User: The target is an alphaproteobacterial HTH luxR-type domain-containing protein: MYRFDNEAVQLTARELDVLRFVAMGRSAKETAIELNIAPCTVERHVENVRLKTRTRNRAHMIAHVIREGLLQLQQ

My starting antibody Fv is: VH: QVQLVQSGAEVKKPGSSVKVSCKASGGFRNIPALHWVRQAPGQGLEWIGRILLVLGFANYNQKFKGRATITADKSTSTAYMELSSLRSEDTAVYYCARLKEEDDIEEDYWGQGTLVTVSS VL: QIQLTQSPSSLSASVGDRVTITCSASSSLDDVYWYQQKPGKAPKAWIYYTDTLESGVPSRFSGSGSGTDYTLTISSLQPEDFATYYCQQVEYLPFTFGGGTKVEIK

Folding the sequences together gives this model.
Amino acid sequence: MYRFDNEAVQLTARELDVLRFVAMGRSAKETAIELNIAPCTVERHVENVRLKTRTRNRAHMIAHVIREGLLQLQQ
Amino acid sequence: QVQLVQSGAEVKKPGSSVKVSCKASGGFRNIPALHWVRQAPGQGLEWIGRILLVLGFANYNQKFKGRATITADKSTSTAYMELSSLRSEDTAVYYCARLKEEDDIEEDYWGQGTLVTVSS
Amino acid sequence: QIQLTQSPSSLSASVGDRVTITCSASSSLDDVYWYQQKPGKAPKAWIYYTDTLESGVPSRFSGSGSGTDYTLTISSLQPEDFATYYCQQVEYLPFTFGGGTKVEIK
């Protein structure tokens, strides 16, 4: 049973950082270099976001987080 | 090896702005983000915000909403924090820092601090 | 925003005493970090990932905890341990520090 209306998805700081690079078209390896973390850690953050947002794949996930205002690409 | 060198102390009047600089002597290499943290006399540490250097994207503590602006110039390896509409309670030492974030393997290092005094 | 509440705000203890500082988070975290700050100086990273000592930190220091409750312990207080200790979380934006615990030597 899914919760509705009274609980927002909360993404960690690192999840948002990874998503920002991925949304800009960077690979997991490129993102890992820029954030000074391991590529497998990047993939873990992406998967955590997909699970938190209940999305089917990366494209669906990125569209969802932008649509819901969880990720902003511009200041 | 890597040093964060900040601009000198400033005395400001209420209502004015201050812009503190922070130069990375070895460049921005291995610095994903630069953070700004302040400490009022006799008080604790307060996170102001950070800038993701590659993307130029900044995040801010909501307390400073609309007053703080964090920028960086990659060509000079220098970050800036500007605080506007200064009040007496903004008197503090302002630090720039490379803080260890989640999963990061590099250690912290801090600038020497910049005293900003706001008085009439 | 995640509040970190440190306790006590200050303490005095004798050389050789066991000292425990607590950091309570307003919601569950994976880890906290600890900083040591001496008067007139920038903070120094002391413990990261809850229990991993930074290079050069004496083995009398330890960290532990999980969820909302974390501790820094000094097994045998030394005169050079006079400082203020801060916990920090870096898991959620905005990053936050605890209010600090000032440790004074009797």

How does it sit?

Model: Every structure and binding effect here comes from computation, not experiment. H: and L: mark the heavy and light chains, each numbered sequentially; target residues have no prefix.

CDR-H2 covers D17, R20 and F21, acidic CDR-H3 meets R14 and R44, and CDR-L3 lies along Q10 to A13.

User: H:L52 rests against D17. With H:L52K, would binding suffer?

Model: Yes, it is predicted to suffer. Lysine forms a salt bridge with D17 but approaches R14, whose repulsion may outweigh that gain.

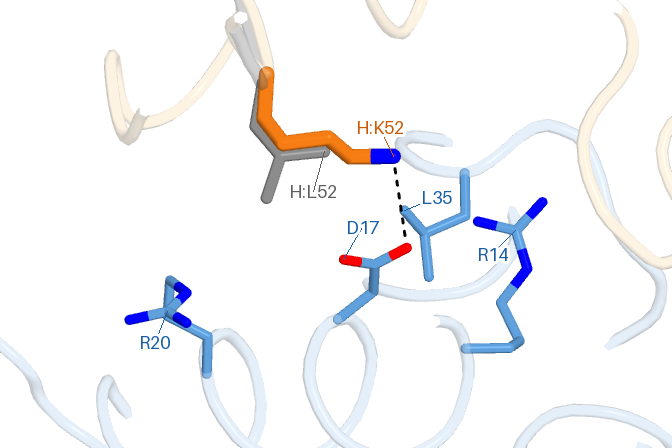
H:L52K (old side chain gray, new orange) is shown with target R14, D17 and R20 (blue). Dashes in these pictures mark polar contacts in a single prediction; the text follows the consensus of the predictions, so the two can differ.

User: H:R50 pairs with D17, and L:Y92 covers Q10, L11 and T12. What is expected from H:R50Y plus L:Y92T?

Model: Probably greatly diminished binding. The salt bridge becomes a hydrogen bond, and threonine only grazes Q10 and A13. Either loss could be responsible.

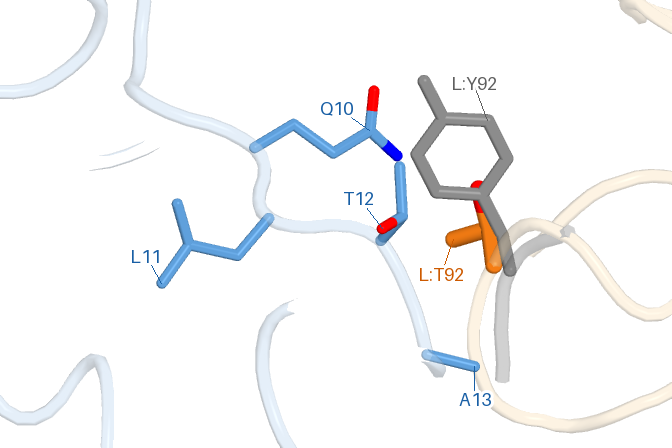
L:Y92T is shown with Q10 to A13.

User: H:D104 hydrogen-bonds to N36. Does H:D104L hold the target more firmly?

Model: No, about as firmly in the model. Leucine leans on N36 instead, suggesting the hydrogen bond is replaceable. The starting design remains the incumbent.

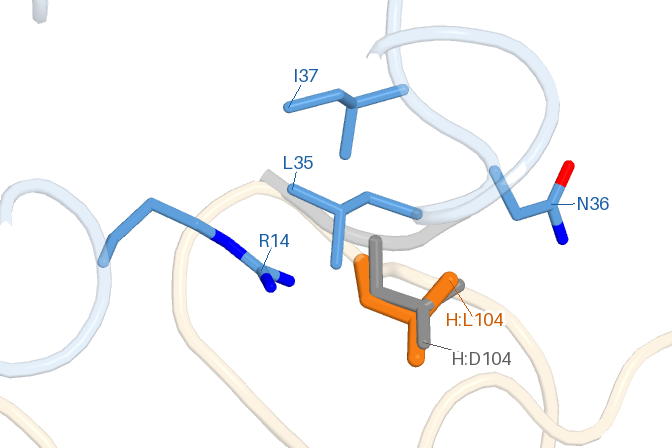
H:D104L is shown with L35, N36 and I37.

User: L:E91 shares a backbone hydrogen bond with A13. Does L:E91Q improve or worsen binding?

Model: It improves predicted binding and becomes the incumbent. Glutamine keeps that bond and adds contact with T12, where a neutral amide may settle more easily than a charge.

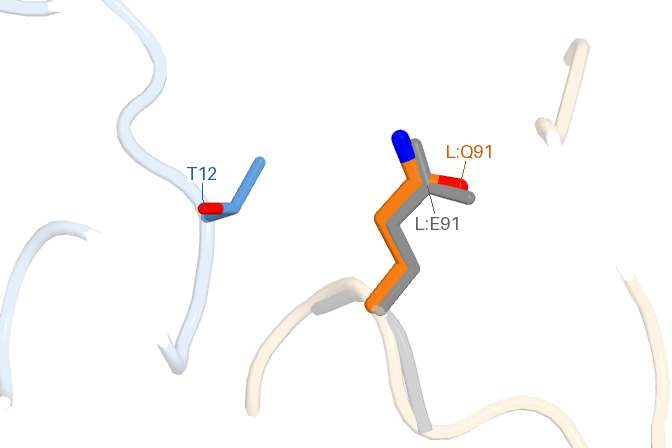
L:E91Q is shown with T12.

User: Would binding suffer if L:Q91T replaced that glutamine beside T12 and A13?

Model: Yes, modelled binding suffers. Both contacts persist, though H:E102 loses its packing against R14. Nothing local explains the decline.

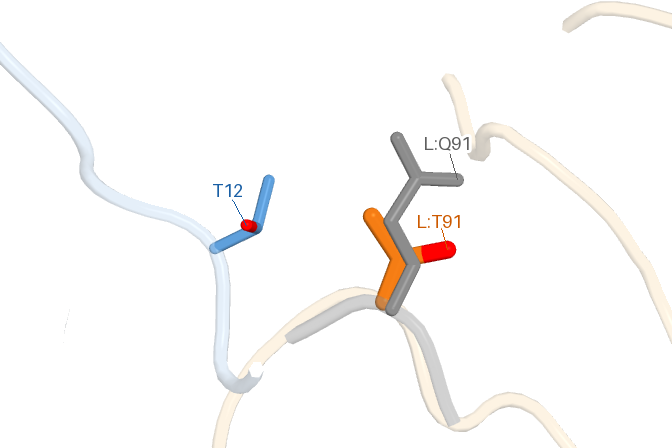
L:Q91T is shown with T12.

User: H:V54 touches F21 and E34, H:G56 grazes Q75, and H:E102 meets R14. What should I expect from H:V54A, H:G56D and H:E102P?

Model: Probably unchanged binding. Alanine keeps both neighbours, aspartate finds no lasting partner, and proline retains the backbone bond to R14 without the packing. Small effects may cancel.

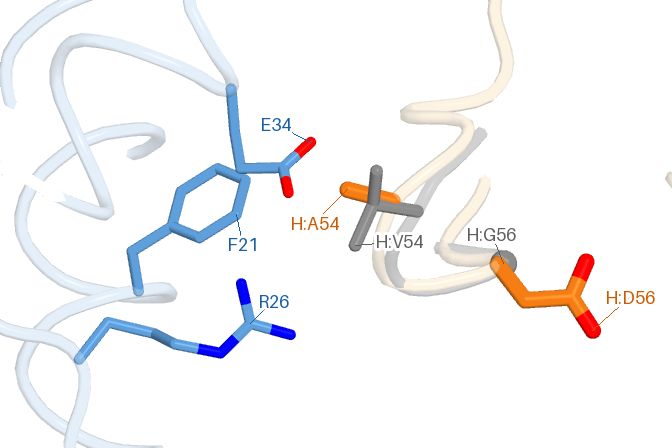
H:V54A and H:G56D appear with F21, R26 and E34.

User: H:E102 contacts R14, and L:L93 touches A13. Does H:E102P with L:L93F bind more firmly than the incumbent?

Model: Yes, more firmly by prediction, so both carry forward. Proline keeps the R14 contacts, while phenylalanine reaches L16 as well as A13. Extra hydrophobic coverage or a stiffer loop could be helping.

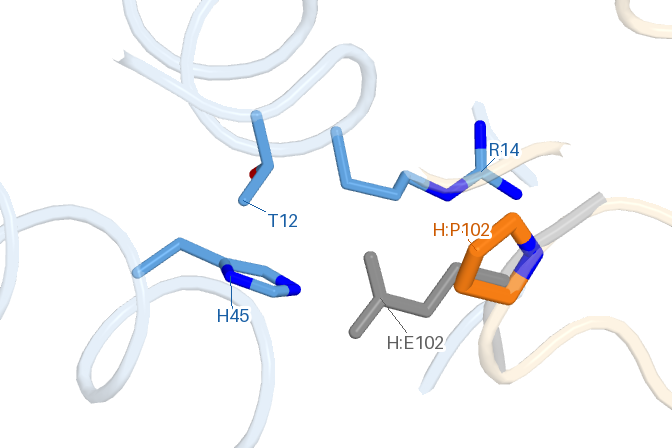
H:E102P appears with T12, R14 and H45.

User: H:L55 lies against R20 and F21, and H:F57 against R20 and Q75. Does H:L55F with H:F57I help or hurt?

Model: It hurts computed binding. H:F55 adds M24, but H:L52 leaves D17 and H:A58 loses its backbone bond to Q75. The new shapes may displace the loop.

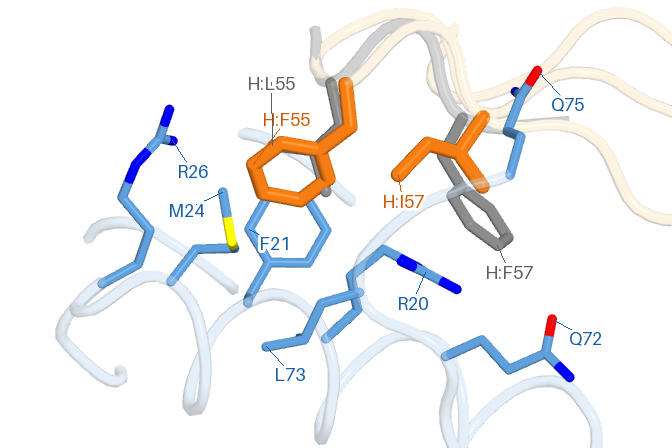
H:L55F and H:F57I appear with R20, F21, M24 and Q75.

User: H:F57L and L:Y92S remove the rings on R20 and Q75 and on Q10 to T12, respectively. Would binding suffer?

Model: Yes, the predicted loss is large. Leucine keeps only Q75, and serine merely brushes A13. The smaller side chains probably leave too much surface uncovered.

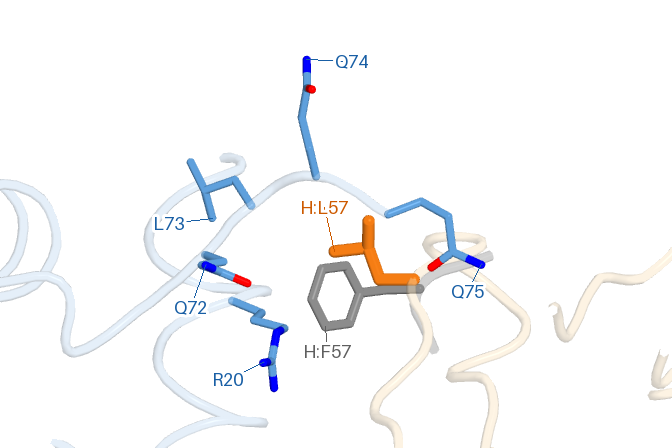
H:F57L appears with R20 and Q72 to Q75.

User: H:V54 meets F21 and E34; L:Q91 meets T12 and A13. What is expected of H:V54A plus L:Q91T?

Model: Probably little change, so the incumbent stays. Alanine holds its contacts, while threonine keeps A13 but loses T12. The contacts don't explain why threonine is tolerated in this variant.

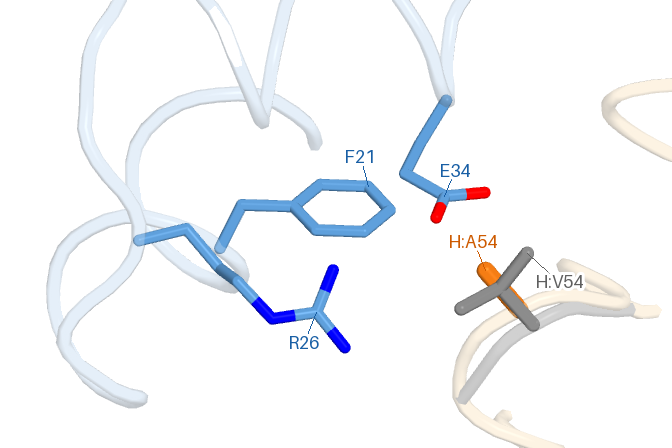
H:V54A appears with F21, R26 and E34.

User: H:K100 has no stable target contact. Does H:K100R tighten binding?

Model: No, modelled binding holds steady. Arginine finds no partner either, and preserving the charge probably disturbs little.

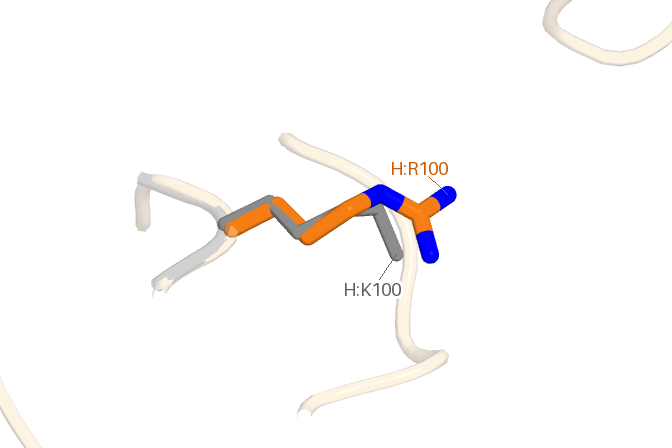
H:K100R is shown with no target residue close enough to draw.

User: H:V54 touches F21 and E34, while H:I105 and L:V32 lack steady target contacts. Do H:V54A, H:I105Y and L:V32I together improve or worsen binding?

Model: They improve it in the prediction, making this variant the incumbent. Their own contacts are unchanged, but H:D104 gains packing and a hydrogen bond with N36, a bond that comes and goes between variants. The effect may be indirect, and no single mutation can be credited.

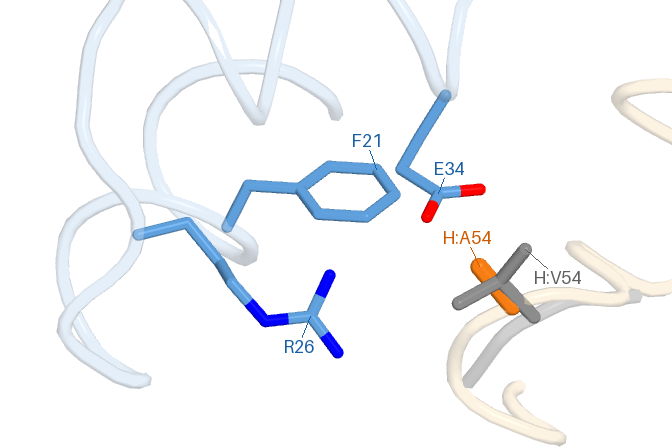
H:V54A is drawn with F21, R26 and E34.

User: H:A54 sits on F21 and E34, and H:D104 on N36. Would H:A54K with H:D104H weaken binding?

Model: Yes, weaker binding is expected. Lysine adds a salt bridge to E34 and histidine keeps N36, but H:P102 loses packing against R14. Added positive charge may suit this arginine-rich site poorly.

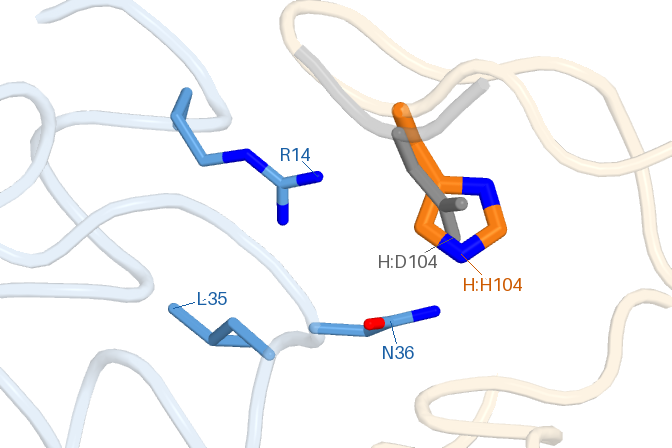
H:D104H is drawn with R14, L35 and N36.

User: H:D103 engages I37, T41, R44 and H45; L:V90 grazes A13; L:Q91 meets T12 and A13. What is the outlook for H:D103E, L:V90D and L:Q91T?

Model: Probably diminished binding. Those contacts survive and glutamate gains a salt bridge to R14, but H:E101 loses its own. The acids may compete, though either light-chain mutation could also contribute.

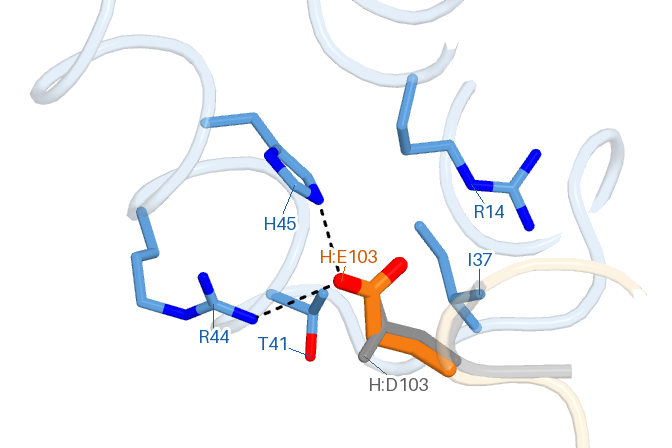
H:D103E is drawn with R14, I37, T41, R44 and H45.

User: H:L55 touches R20 and F21, H:E101 pairs with R14, and L:Y92 spans Q10 to T12. Do H:L55D, H:E101N and L:Y92V give a firmer hold?

Model: No, the predicted hold is far weaker. Aspartate pairs with R20 and keeps F21, but asparagine hardly reaches R14 and valine retains only Q10. The losses probably overwhelm the new salt bridge.

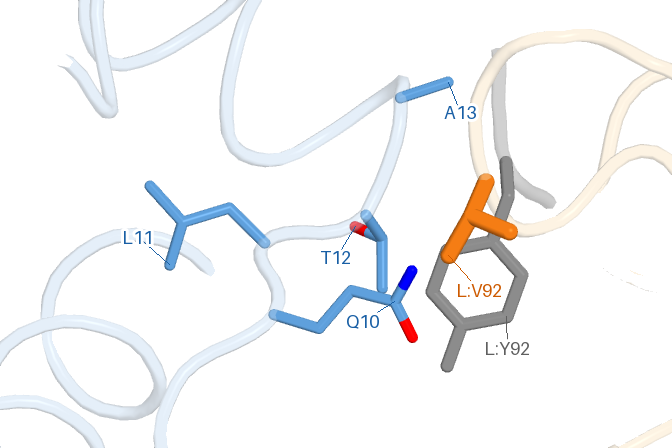
L:Y92V is drawn with Q10 to A13.

User: Which design comes out best?

Model: The one carrying H:V54A, H:E102P, H:I105Y, L:V32I, L:E91Q and L:L93F, predicted to bind far better than the start: VH: QVQLVQSGAEVKKPGSSVKVSCKASGGFRNIPALHWVRQAPGQGLEWIGRILLALGFANYNQKFKGRATITADKSTSTAYMELSSLRSEDTAVYYCARLKEPDDYEEDYWGQGTLVTVSS VL: QIQLTQSPSSLSASVGDRVTITCSASSSLDDIYWYQQKPGKAPKAWIYYTDTLESGVPSRFSGSGSGTDYTLTISSLQPEDFATYYCQQVQYFPFTFGGGTKVEIK

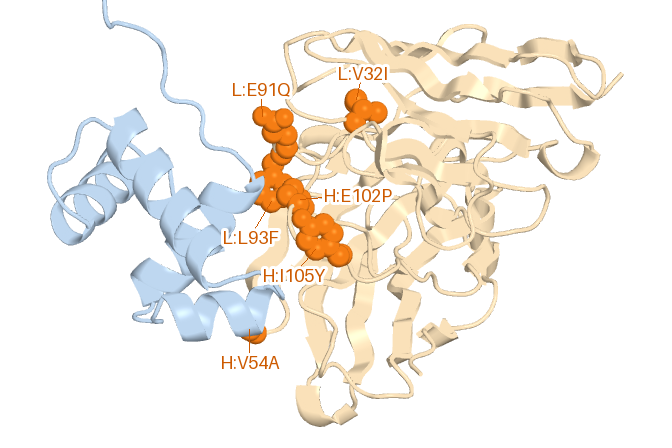
The final complex shows the target in pale blue, the binder in pale orange and mutated side chains as orange spheres.

User: What does this target want from a binder?

Model: The predictions favor aromatic coverage from CDR-L3: L:Y92 across Q10 to T12, L:F93 on A13 and L16, and L:F95 on A13, with neutral L:Q91 alongside. Every variant shrinking L:Y92 fares far worse, though always with other mutations present.

In CDR-H2, they favor H:R50 paired with D17, hydrophobic H:L52, H:L55 and H:F57 over D17, R20 and F21, and a small residue at H:54. In CDR-H3, they favor acidic H:E101 and H:D103 facing R14 and R44, with the H:P102 backbone bonded to R14.

They argue against adding lysines to CDR-H2 or reshaping its hydrophobic patch. A new salt bridge alone is no reason to keep a mutation: each variant that gains one has weaker predicted binding.